# A minibinder against a putative pre-16S rRNA nuclease

A tryptophan on one of its helices marks the binding site of our target, a putative pre-16S rRNA nuclease from Pseudomonadota. The structures here are computed, and every verdict on binding comes from calculation rather than experiment.

Target sequence: MTVKLLGVDFGTKNVGFALGNSLTKASVNFFSFSYKEKAQLSQKIIDICEEWEVNKIVFGMPFNSDGSKNKMCRQIEKFSKKIASQIEEVDIFFQDENFTSAEYKIEQRNNNISSLNESHGYAAKLILESFMREQL

Starting binder, 78 residues: SEGKMLALDAIKDPDVGKELGYEEDFAKELSKEFNKVFGGNENLSEEDKKLKKEVLDLAEEIAKQHPDELIRILKARQ

This is the structural model for those sequences.
Amino acid sequence: MTVKLLGVDFGTKNVGFALGNSLTKASVNFFSFSYKEKAQLSQKIIDICEEWEVNKIVFGMPFNSDGSKNKMCRQIEKFSKKIASQIEEVDIFFQDENFTSAEYKIEQRNNNISSLNESHGYAAKLILESFMREQL
Amino acid sequence: SEGKMLALDAIKDPDVGKELGYEEDFAKELSKEFNKVFGGNENLSEEDKKLKKEVLDLAEEIAKQHPDELIRILKARQ
């Protein structure tokens, strides 16, 4: 059975989403989503997981350079617990967002990423593809 | 459906469409339409939202018509 995954680049007003699967280990469907209330974000994740039959959600973790958790990391953990309580049939994972600067810059130029919102969707793609390479 | 996501992966690359047996110009047009409406790039016009739905519907049909071959071709290219 092919596992279907949702990658999430969490932000307080903007979020990136990426869809991928265990067969190709690639994410070709990725996008940004803007929201004002966390309930809007929660509902969007529920809708995506239902539409695409998602088995695993992978949240990016933006650790400090020394590996410690910052405020954003704690917000992500708190929010992921809320999602886990709302979607019982989905497993939650965390992926370190430690990308090489050169790799990210090359990919941005090749894909003509021009805005922070579009950058969130692309970041979610990189998060998810890193997870699939390392854990699947 | 299970195969819809895989079919989107397939139509992004016109060479995969050709391996599924689709005519070259058709496979290229599907890939062009896919790239216009997917990949996190654009505020979609109403026309492009309609195109996105058409591509999703076609991906579902491809998944239904080629369930085993789609998986085989995508696996071989990993």

That tryptophan is the target's Trp52, and binder residues Lys4, Met5, Leu8 and Leu56 gather around it. Nearby, the binder also meets the target's Asn21, Leu23, Thr24, Val28 and Asn29.

Swaps always name binder residues, and the partners they touch belong to the target. Each variant is built on the current lead, initially the starting binder. Its swaps are carried forward only if it becomes the new lead.

## The central loop and the surrounding helices

Problem. Binder Asn41, in a loop, has no steady partner. Does Asn41Tyr improve predicted recognition of the target?

Solution. No, predicted recognition worsens sharply, and the binder can no longer be placed reliably. The contacts do not explain why.

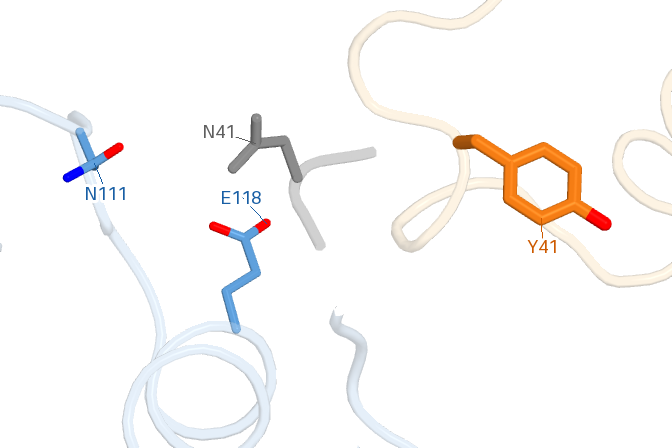
Asn41Tyr near target Asn111 and Glu118, with the old side chain gray, the new one orange and target residues blue. Each close-up shows one of several predicted models, with close polar atoms joined by dashes; the discussion ignores those that don't recur across predictions.

Problem. In helix 1, Met5 lies against target Lys4, Leu19, Gly20, Asn21 and Trp52, while Asp9 hydrogen-bonds to Asn21 and Thr24. Loop residue Glu42 has no regular contact. Comment on whether Met5Phe + Asp9Glu + Glu42Trp favours predicted binding.

Solution. It strongly disfavours predicted binding, leaving the pose uncertain. Enlarging two interface residues together may disturb the seating of helix 1.

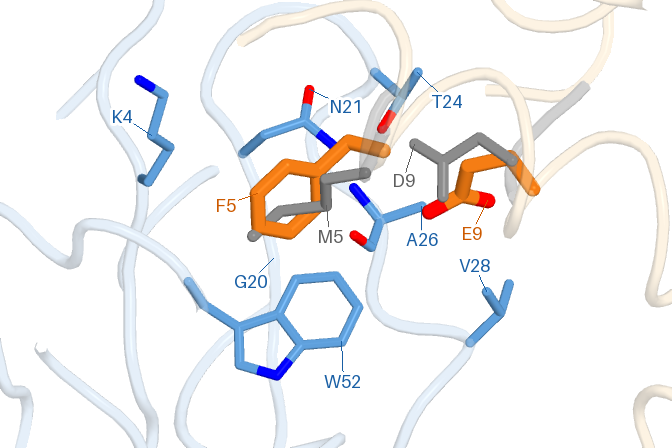
Met5Phe and Asp9Glu with target Lys4, Gly20, Asn21, Thr24 and Trp52.

Problem. Binder Lys4 rests on Trp52, Phe34 in helix 3 on Val28, and Leu74 in helix 5 on Leu23 and Thr24. Is Lys4Trp + Phe34Ala + Leu74Ile expected to bind worse than the current lead?

Solution. Yes, far worse in the model, with no dependable complex. Alanine probably cannot fill the ring's space, though three contact points change at once.

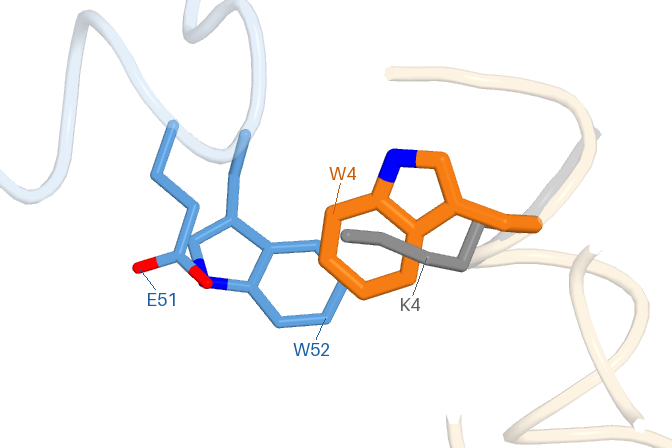
Lys4Trp beside target Glu51 and Trp52.

Problem. Phe34 covers Val28, loop residue Gly40 grazes Phe30, and Lys75 in helix 5 leans on Leu23. Suppose Phe34Tyr + Gly40Ala + Lys75Leu were introduced. What would happen to predicted binding?

Solution. It would weaken greatly, with no clear docking position. The loop may need glycine's flexibility, but that swap is not tested alone.

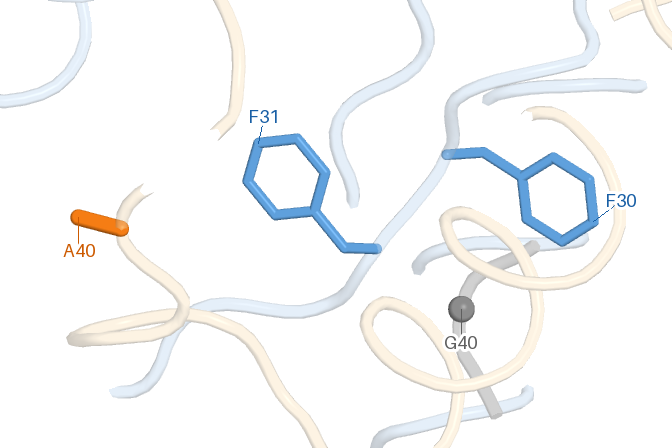
Gly40Ala beside target Phe30 and Phe31.

Problem. Leu56 in helix 4 touches Trp52. Leu74 meets Leu23 and Thr24, which terminal Gln78 only brushes. Following Leu56Thr + Leu74Ala + Gln78Tyr, how does predicted binding compare with the current lead's?

Solution. It is much worse, and the placement is unreliable. Shrinking both leucines plausibly strips nonpolar cover from two target patches.

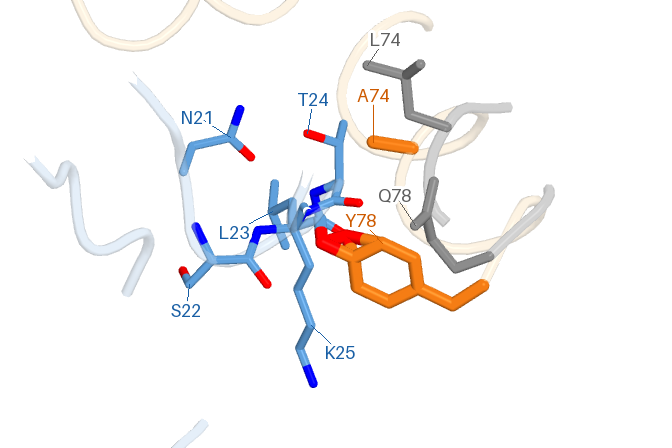
Gln78Tyr and Leu74Ala near target Asn21, Leu23 and Thr24.

## Helix 1 against the target's strands and loop

Problem. Asp9 hydrogen-bonds to Asn21 and Thr24. Does Asp9Glu alone improve modelled recognition?

Solution. No, modelled recognition falls steeply and the pose becomes doubtful. The charge is unchanged, so the extra methylene may misplace the carboxylate in this version of the binder.

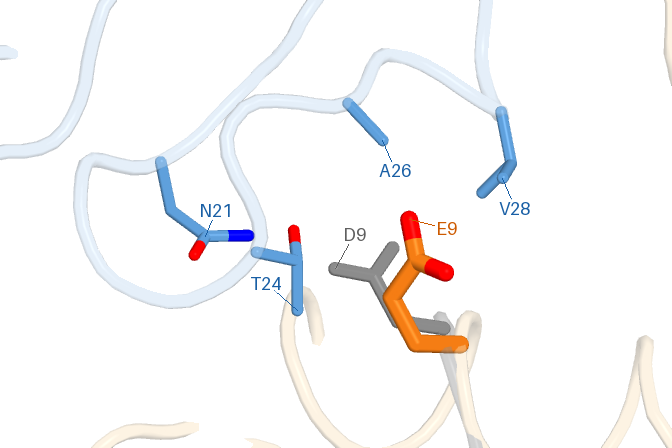
Asp9Glu with target Asn21, Thr24, Ala26 and Val28.

Problem. Met5 sits between Trp52 and the target's strand residues Lys4, Leu19, Gly20 and Asn21. Comment on whether Met5Phe alone favours computed binding.

Solution. It heavily disfavours computed binding, and no convincing complex forms. A rigid ring may adapt less readily than methionine to the way this lead sits.

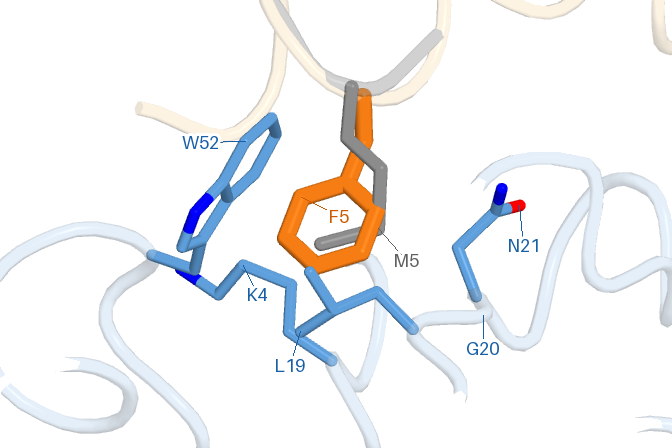
Met5Phe among target Lys4, Leu19, Gly20, Asn21 and Trp52.

## The chain ends and the central loop

Problem. Ser1 skims Glu53, binder Lys4 lies on Trp52, and loop residue Gly39 lightly touches Val28 and Phe30. Should Ser1Arg + Lys4Met + Gly39Trp be predicted to bind worse than the current lead?

Solution. Yes, the prediction is far worse, without a trustworthy pose. Tryptophan may crowd the loop, or the loss of lysine's charge may matter.

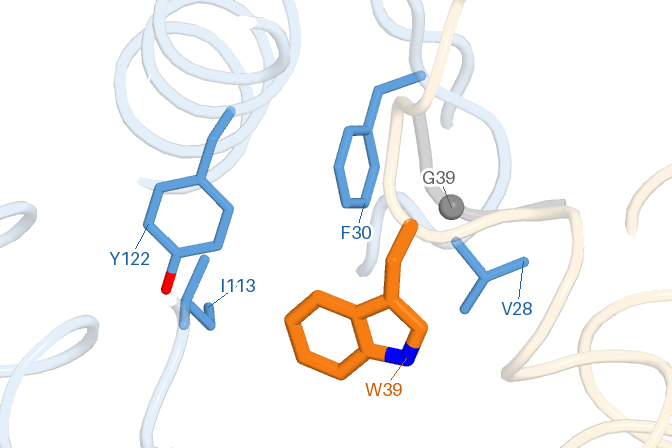
Gly39Trp near target Val28, Phe30, Ile113 and Tyr122.

Problem. Loop residue Phe38 presses on Asn29 and Lys75 on Leu23, while Gln78 grazes Leu23 and Thr24. What would Phe38Leu + Lys75Asn + Gln78Lys do to predicted binding?

Solution. It would drop markedly, leaving the docking unresolved. The smaller side chains at 38 and 75 may fall short of their partners.

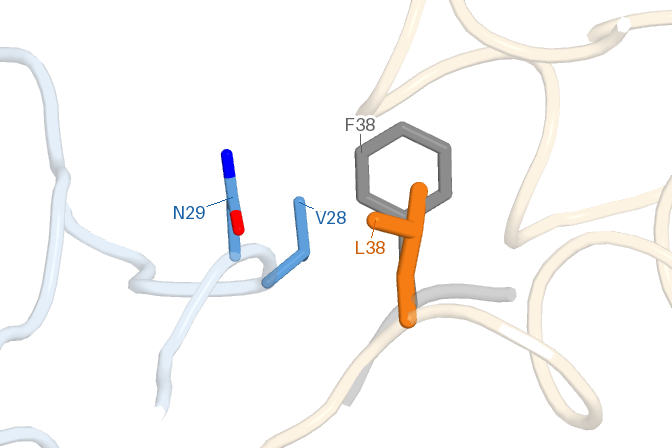
Phe38Leu beside target Val28 and Asn29.

Problem. Asp9 bonds to Asn21 and Thr24, Glu42 lacks a steady partner, and Leu74 covers Leu23 and Thr24. Following Asp9Glu + Glu42Trp + Leu74Phe, how does modelled binding compare with the current lead's?

Solution. Modelled binding is far better, and this variant becomes the lead. Glu9 keeps both hydrogen bonds and also reaches Val28. Trp42 spreads over a new target patch of Asn14, Ser32, Phe33, Ser34 and Asn117, while Phe74 retains leucine's partners. Binder Leu8 gains Asn29, and Leu6 loses Asn21.

The broad indole may provide a second anchor. Yet Asp9Glu + Glu42Trp fares badly with Met5Phe on the starting binder, as does Asp9Glu alone, so the credit belongs to this combination.

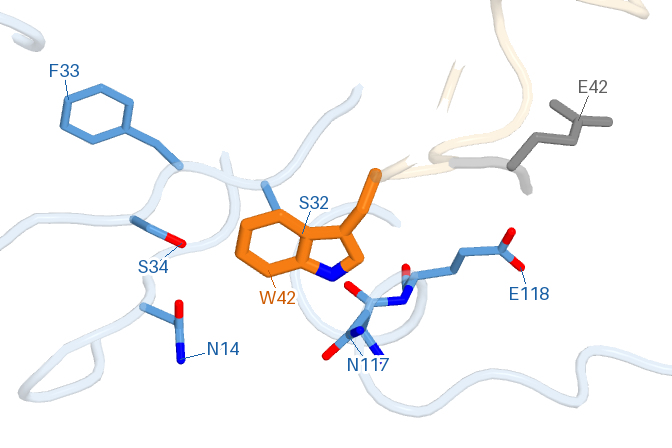
Glu42Trp with target Asn14, Ser32, Phe33, Ser34, Asn117 and Glu118.

Problem. Asn41 now just reaches Glu118. Does Asn41Tyr improve predicted recognition in this lead?

Solution. Yes, predicted recognition improves, and the variant takes over as lead. Tyr41 only brushes Asn117, and Trp42 loses Ser34, so the contacts hardly explain the gain. The same swap harms the starting binder, which suggests that its value depends on its surroundings, perhaps the neighbouring Trp42.

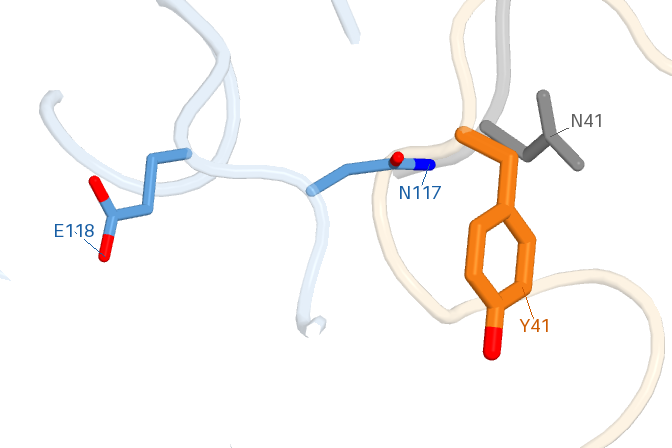
Asn41Tyr near target Asn117 and Glu118.

## Around the target's Trp52 and Val28

Problem. Binder Lys4 rests on Trp52 and now forms a salt bridge with Glu51. Leu8 touches Asn29 and Trp52, while Lys52 in helix 4 has no lasting contact. Comment on whether Lys4Glu + Leu8Phe + Lys52Asn favours predicted binding.

Solution. It strongly disfavours predicted binding, and the binder has no settled position. Charge reversal likely sets Glu4 against the target's Glu51, and Phe8 may add crowding.

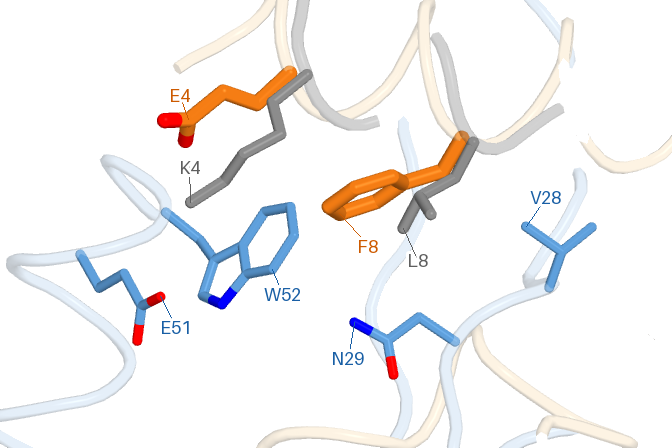
Leu8Phe and Lys4Glu with target Val28, Asn29, Glu51 and Trp52.

Problem. Ser1 grazes Glu53, Glu9 bonds to Asn21 and Thr24 and touches Val28, and Phe38 lies on Asn29. Is Ser1Tyr + Glu9Ser + Phe38Gln expected to bind worse than the current lead?

Solution. Yes, it is expected to be far worse, with an uncertain pose. Serine is probably too short to span glutamate's partners, and glutamine lacks the ring's flat surface.

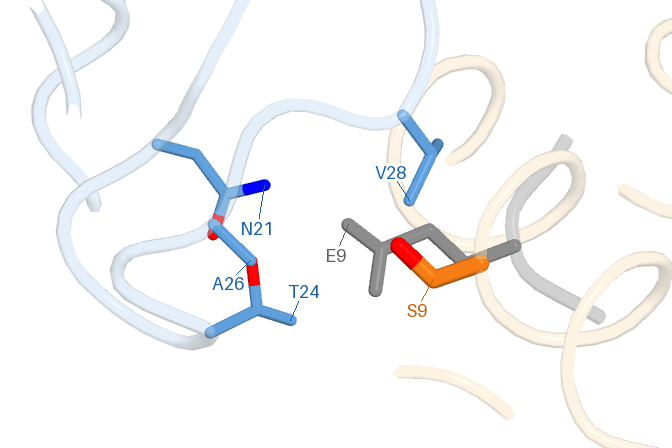
Glu9Ser with target Asn21, Thr24, Ala26 and Val28.

Problem. Glu9 holds Asn21 and Thr24, Tyr41 skims Asn117, and Trp42 rests on Ser32. Suppose Glu9Gln + Tyr41Asn + Trp42Glu were introduced. How would computed binding respond?

Solution. It would weaken severely, with no reliable placement. The loop loses both recently added rings and position 9 loses its charge, and either loss could contribute.

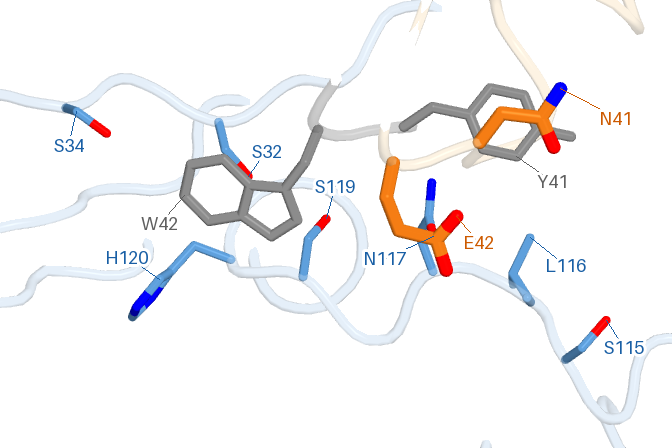
Trp42Glu and Tyr41Asn near target Ser32, Ser34, Leu116 and Asn117.

Problem. Phe34 covers Val28, binder Lys52 has no steady partner, and Leu56 meets Trp52. Following Phe34Val + Lys52Arg + Leu56Tyr, how does predicted binding compare with the current lead's?

Solution. It is much worse, and the complex is poorly defined. Valine may leave a gap at Val28, while tyrosine may be too bulky beside Trp52.

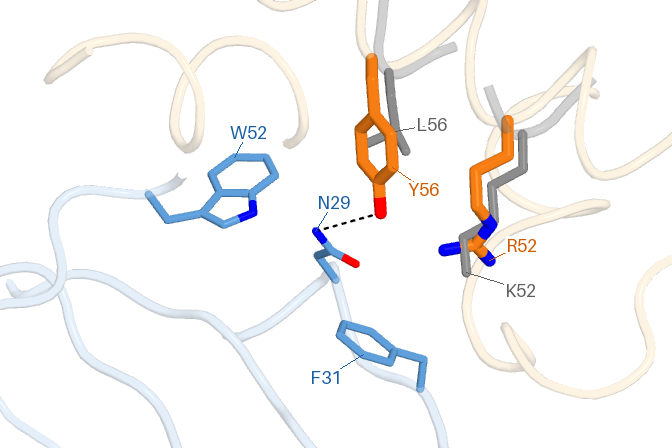
Leu56Tyr and Lys52Arg near target Asn29, Phe31 and Trp52.

## Helix 5 and the start of helix 1

Problem. Lys75 lies against Leu23. Does Lys75Met improve modelled recognition?

Solution. No, modelled recognition worsens greatly. Met75 still touches Leu23, but Glu9 loses its hydrogen bond to Asn21 and Trp42 leaves Ser32. Methionine looks a natural partner for leucine, yet lysine may help maintain the binder's overall seating. The local contact does not explain these distant losses.

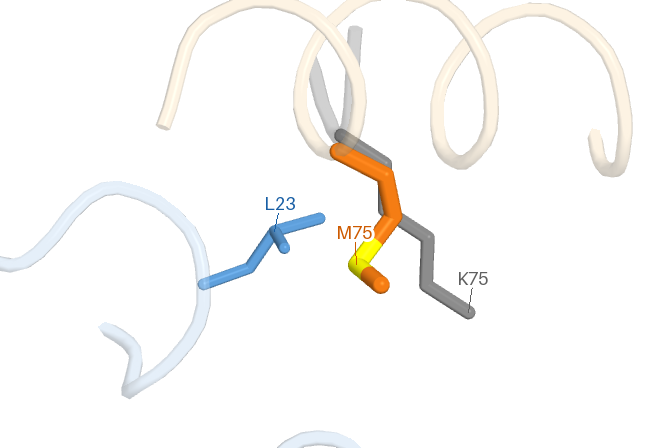
Lys75Met beside target Leu23.

Problem. Met5 now touches target Lys4, Leu19, Gly20 and Trp52. Loop residue Asn43 and helix 5 residue Ala76 have no regular partners. Comment on whether Met5Phe + Asn43Glu + Ala76Lys favours predicted binding.

Solution. It favours predicted binding, giving a new lead. Phe5 keeps methionine's partners and adds Asn21, and the backbone of Ser1 gains a hydrogen bond to Glu53. Glu43 and Lys76 make no steady target contact.

The ring may fill the space beside Trp52 better now that other positions have changed. However, Met5Phe alone harms the starting binder, and its two companions here could act indirectly.

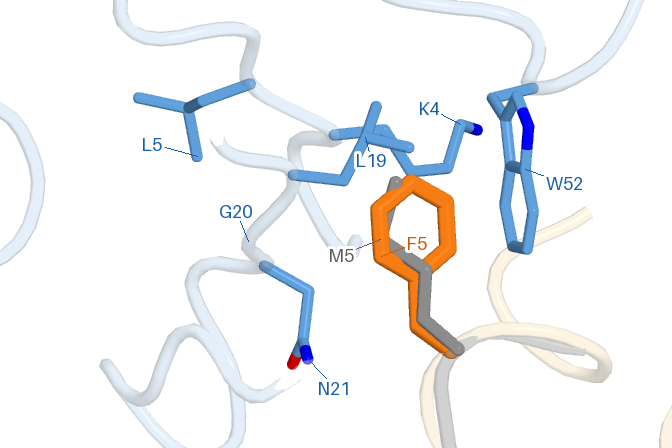
Met5Phe among target Lys4, Leu5, Leu19, Gly20, Asn21 and Trp52.

Problem. Binder Lys4 pairs with Glu51 and lies on Trp52, Glu9 bonds to Asn21 and Thr24, and binder Lys52 grazes Phe31. Should Lys4Gly + Glu9Asn + Lys52Arg be predicted to bind worse than the current lead?

Solution. Yes, far worse by prediction, with no credible pose. Glycine cannot make the salt bridge and may loosen helix 1, while asparagine lacks glutamate's reach and charge.

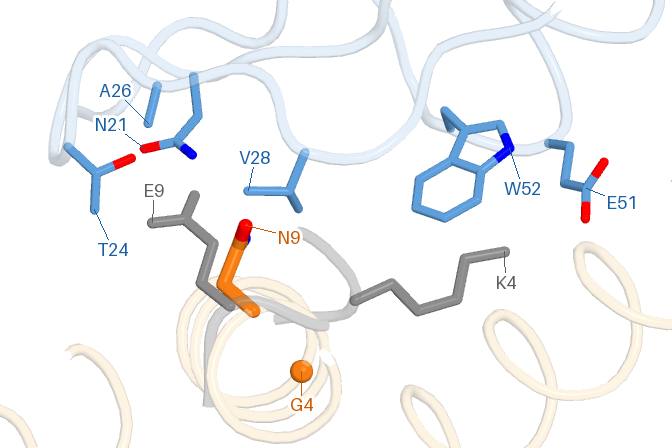
Glu9Asn and Lys4Gly with target Asn21, Thr24, Val28, Glu51 and Trp52.

Problem. Binder Glu2 hydrogen-bonds to target Thr2, Gly39 brushes Phe30 and Leu116, and Leu56 touches Trp52. What would Glu2Asn + Gly39Phe + Leu56Lys do to computed binding?

Solution. It would weaken sharply, leaving the binder's position in doubt. A charge replacing leucine and a ring replacing glycine are both plausible causes, as is the shorter side chain facing Thr2.

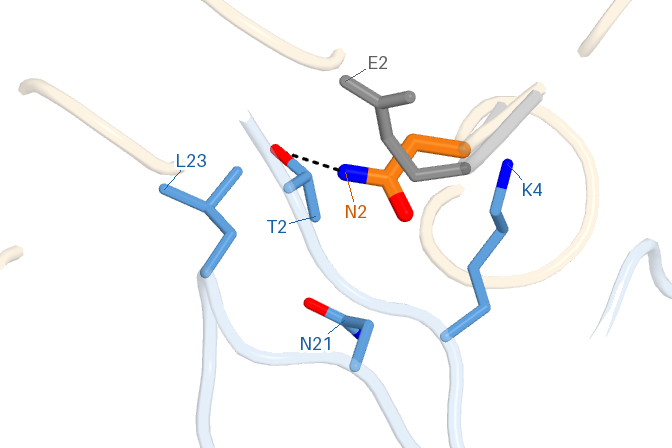
Glu2Asn near target Thr2, Lys4, Asn21 and Leu23.

## What this target wants from a binder

The best design carries Met5Phe + Asp9Glu + Asn41Tyr + Glu42Trp + Asn43Glu + Leu74Phe + Ala76Lys. It is predicted to bind far better than the starting binder, with a confidently modelled interface.

Final sequence: SEGKFLALEAIKDPDVGKELGYEEDFAKELSKEFNKVFGGYWELSEEDKKLKKEVLDLAEEIAKQHPDELIRIFKKRQ

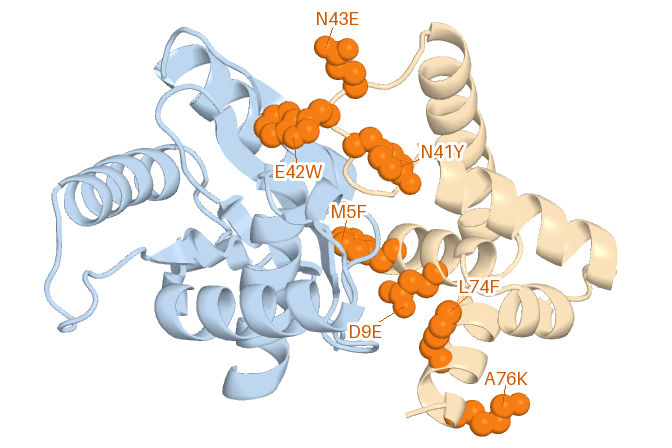
The whole final complex, with the target pale blue, the binder pale orange and side chains that differ from the start as orange spheres.

The predictions favour nonpolar cover for the target's Trp52, supplied by binder Phe5, Leu8 and Leu56, with binder Lys4 also pairing with Glu51. They favour an acid at position 9 that reaches Asn21 and Thr24, and Glu2 adds a hydrogen bond to Thr2.

Around this core, the favoured design places Phe34 and Lys12 on Val28, Phe38 on Asn29, and Leu6, Phe74 and Lys75 on Leu23. Its central loop keeps Gly39 and Gly40, the latter bonding through its backbone to Ser119. Tyr41 follows, then Trp42 against the target's Ser32 and Glu118.

The predictions disfavour methionine at 75. They also argue against replacing binder Lys4, removing the charge at 9, shrinking the rings at 34 and 38, putting polar residues at 56 or enlarging the loop glycines, although this evidence comes from combined swaps. Phe5, Glu9 and Tyr41 are favoured only in context, since each alone lowers the starting binder's predicted binding.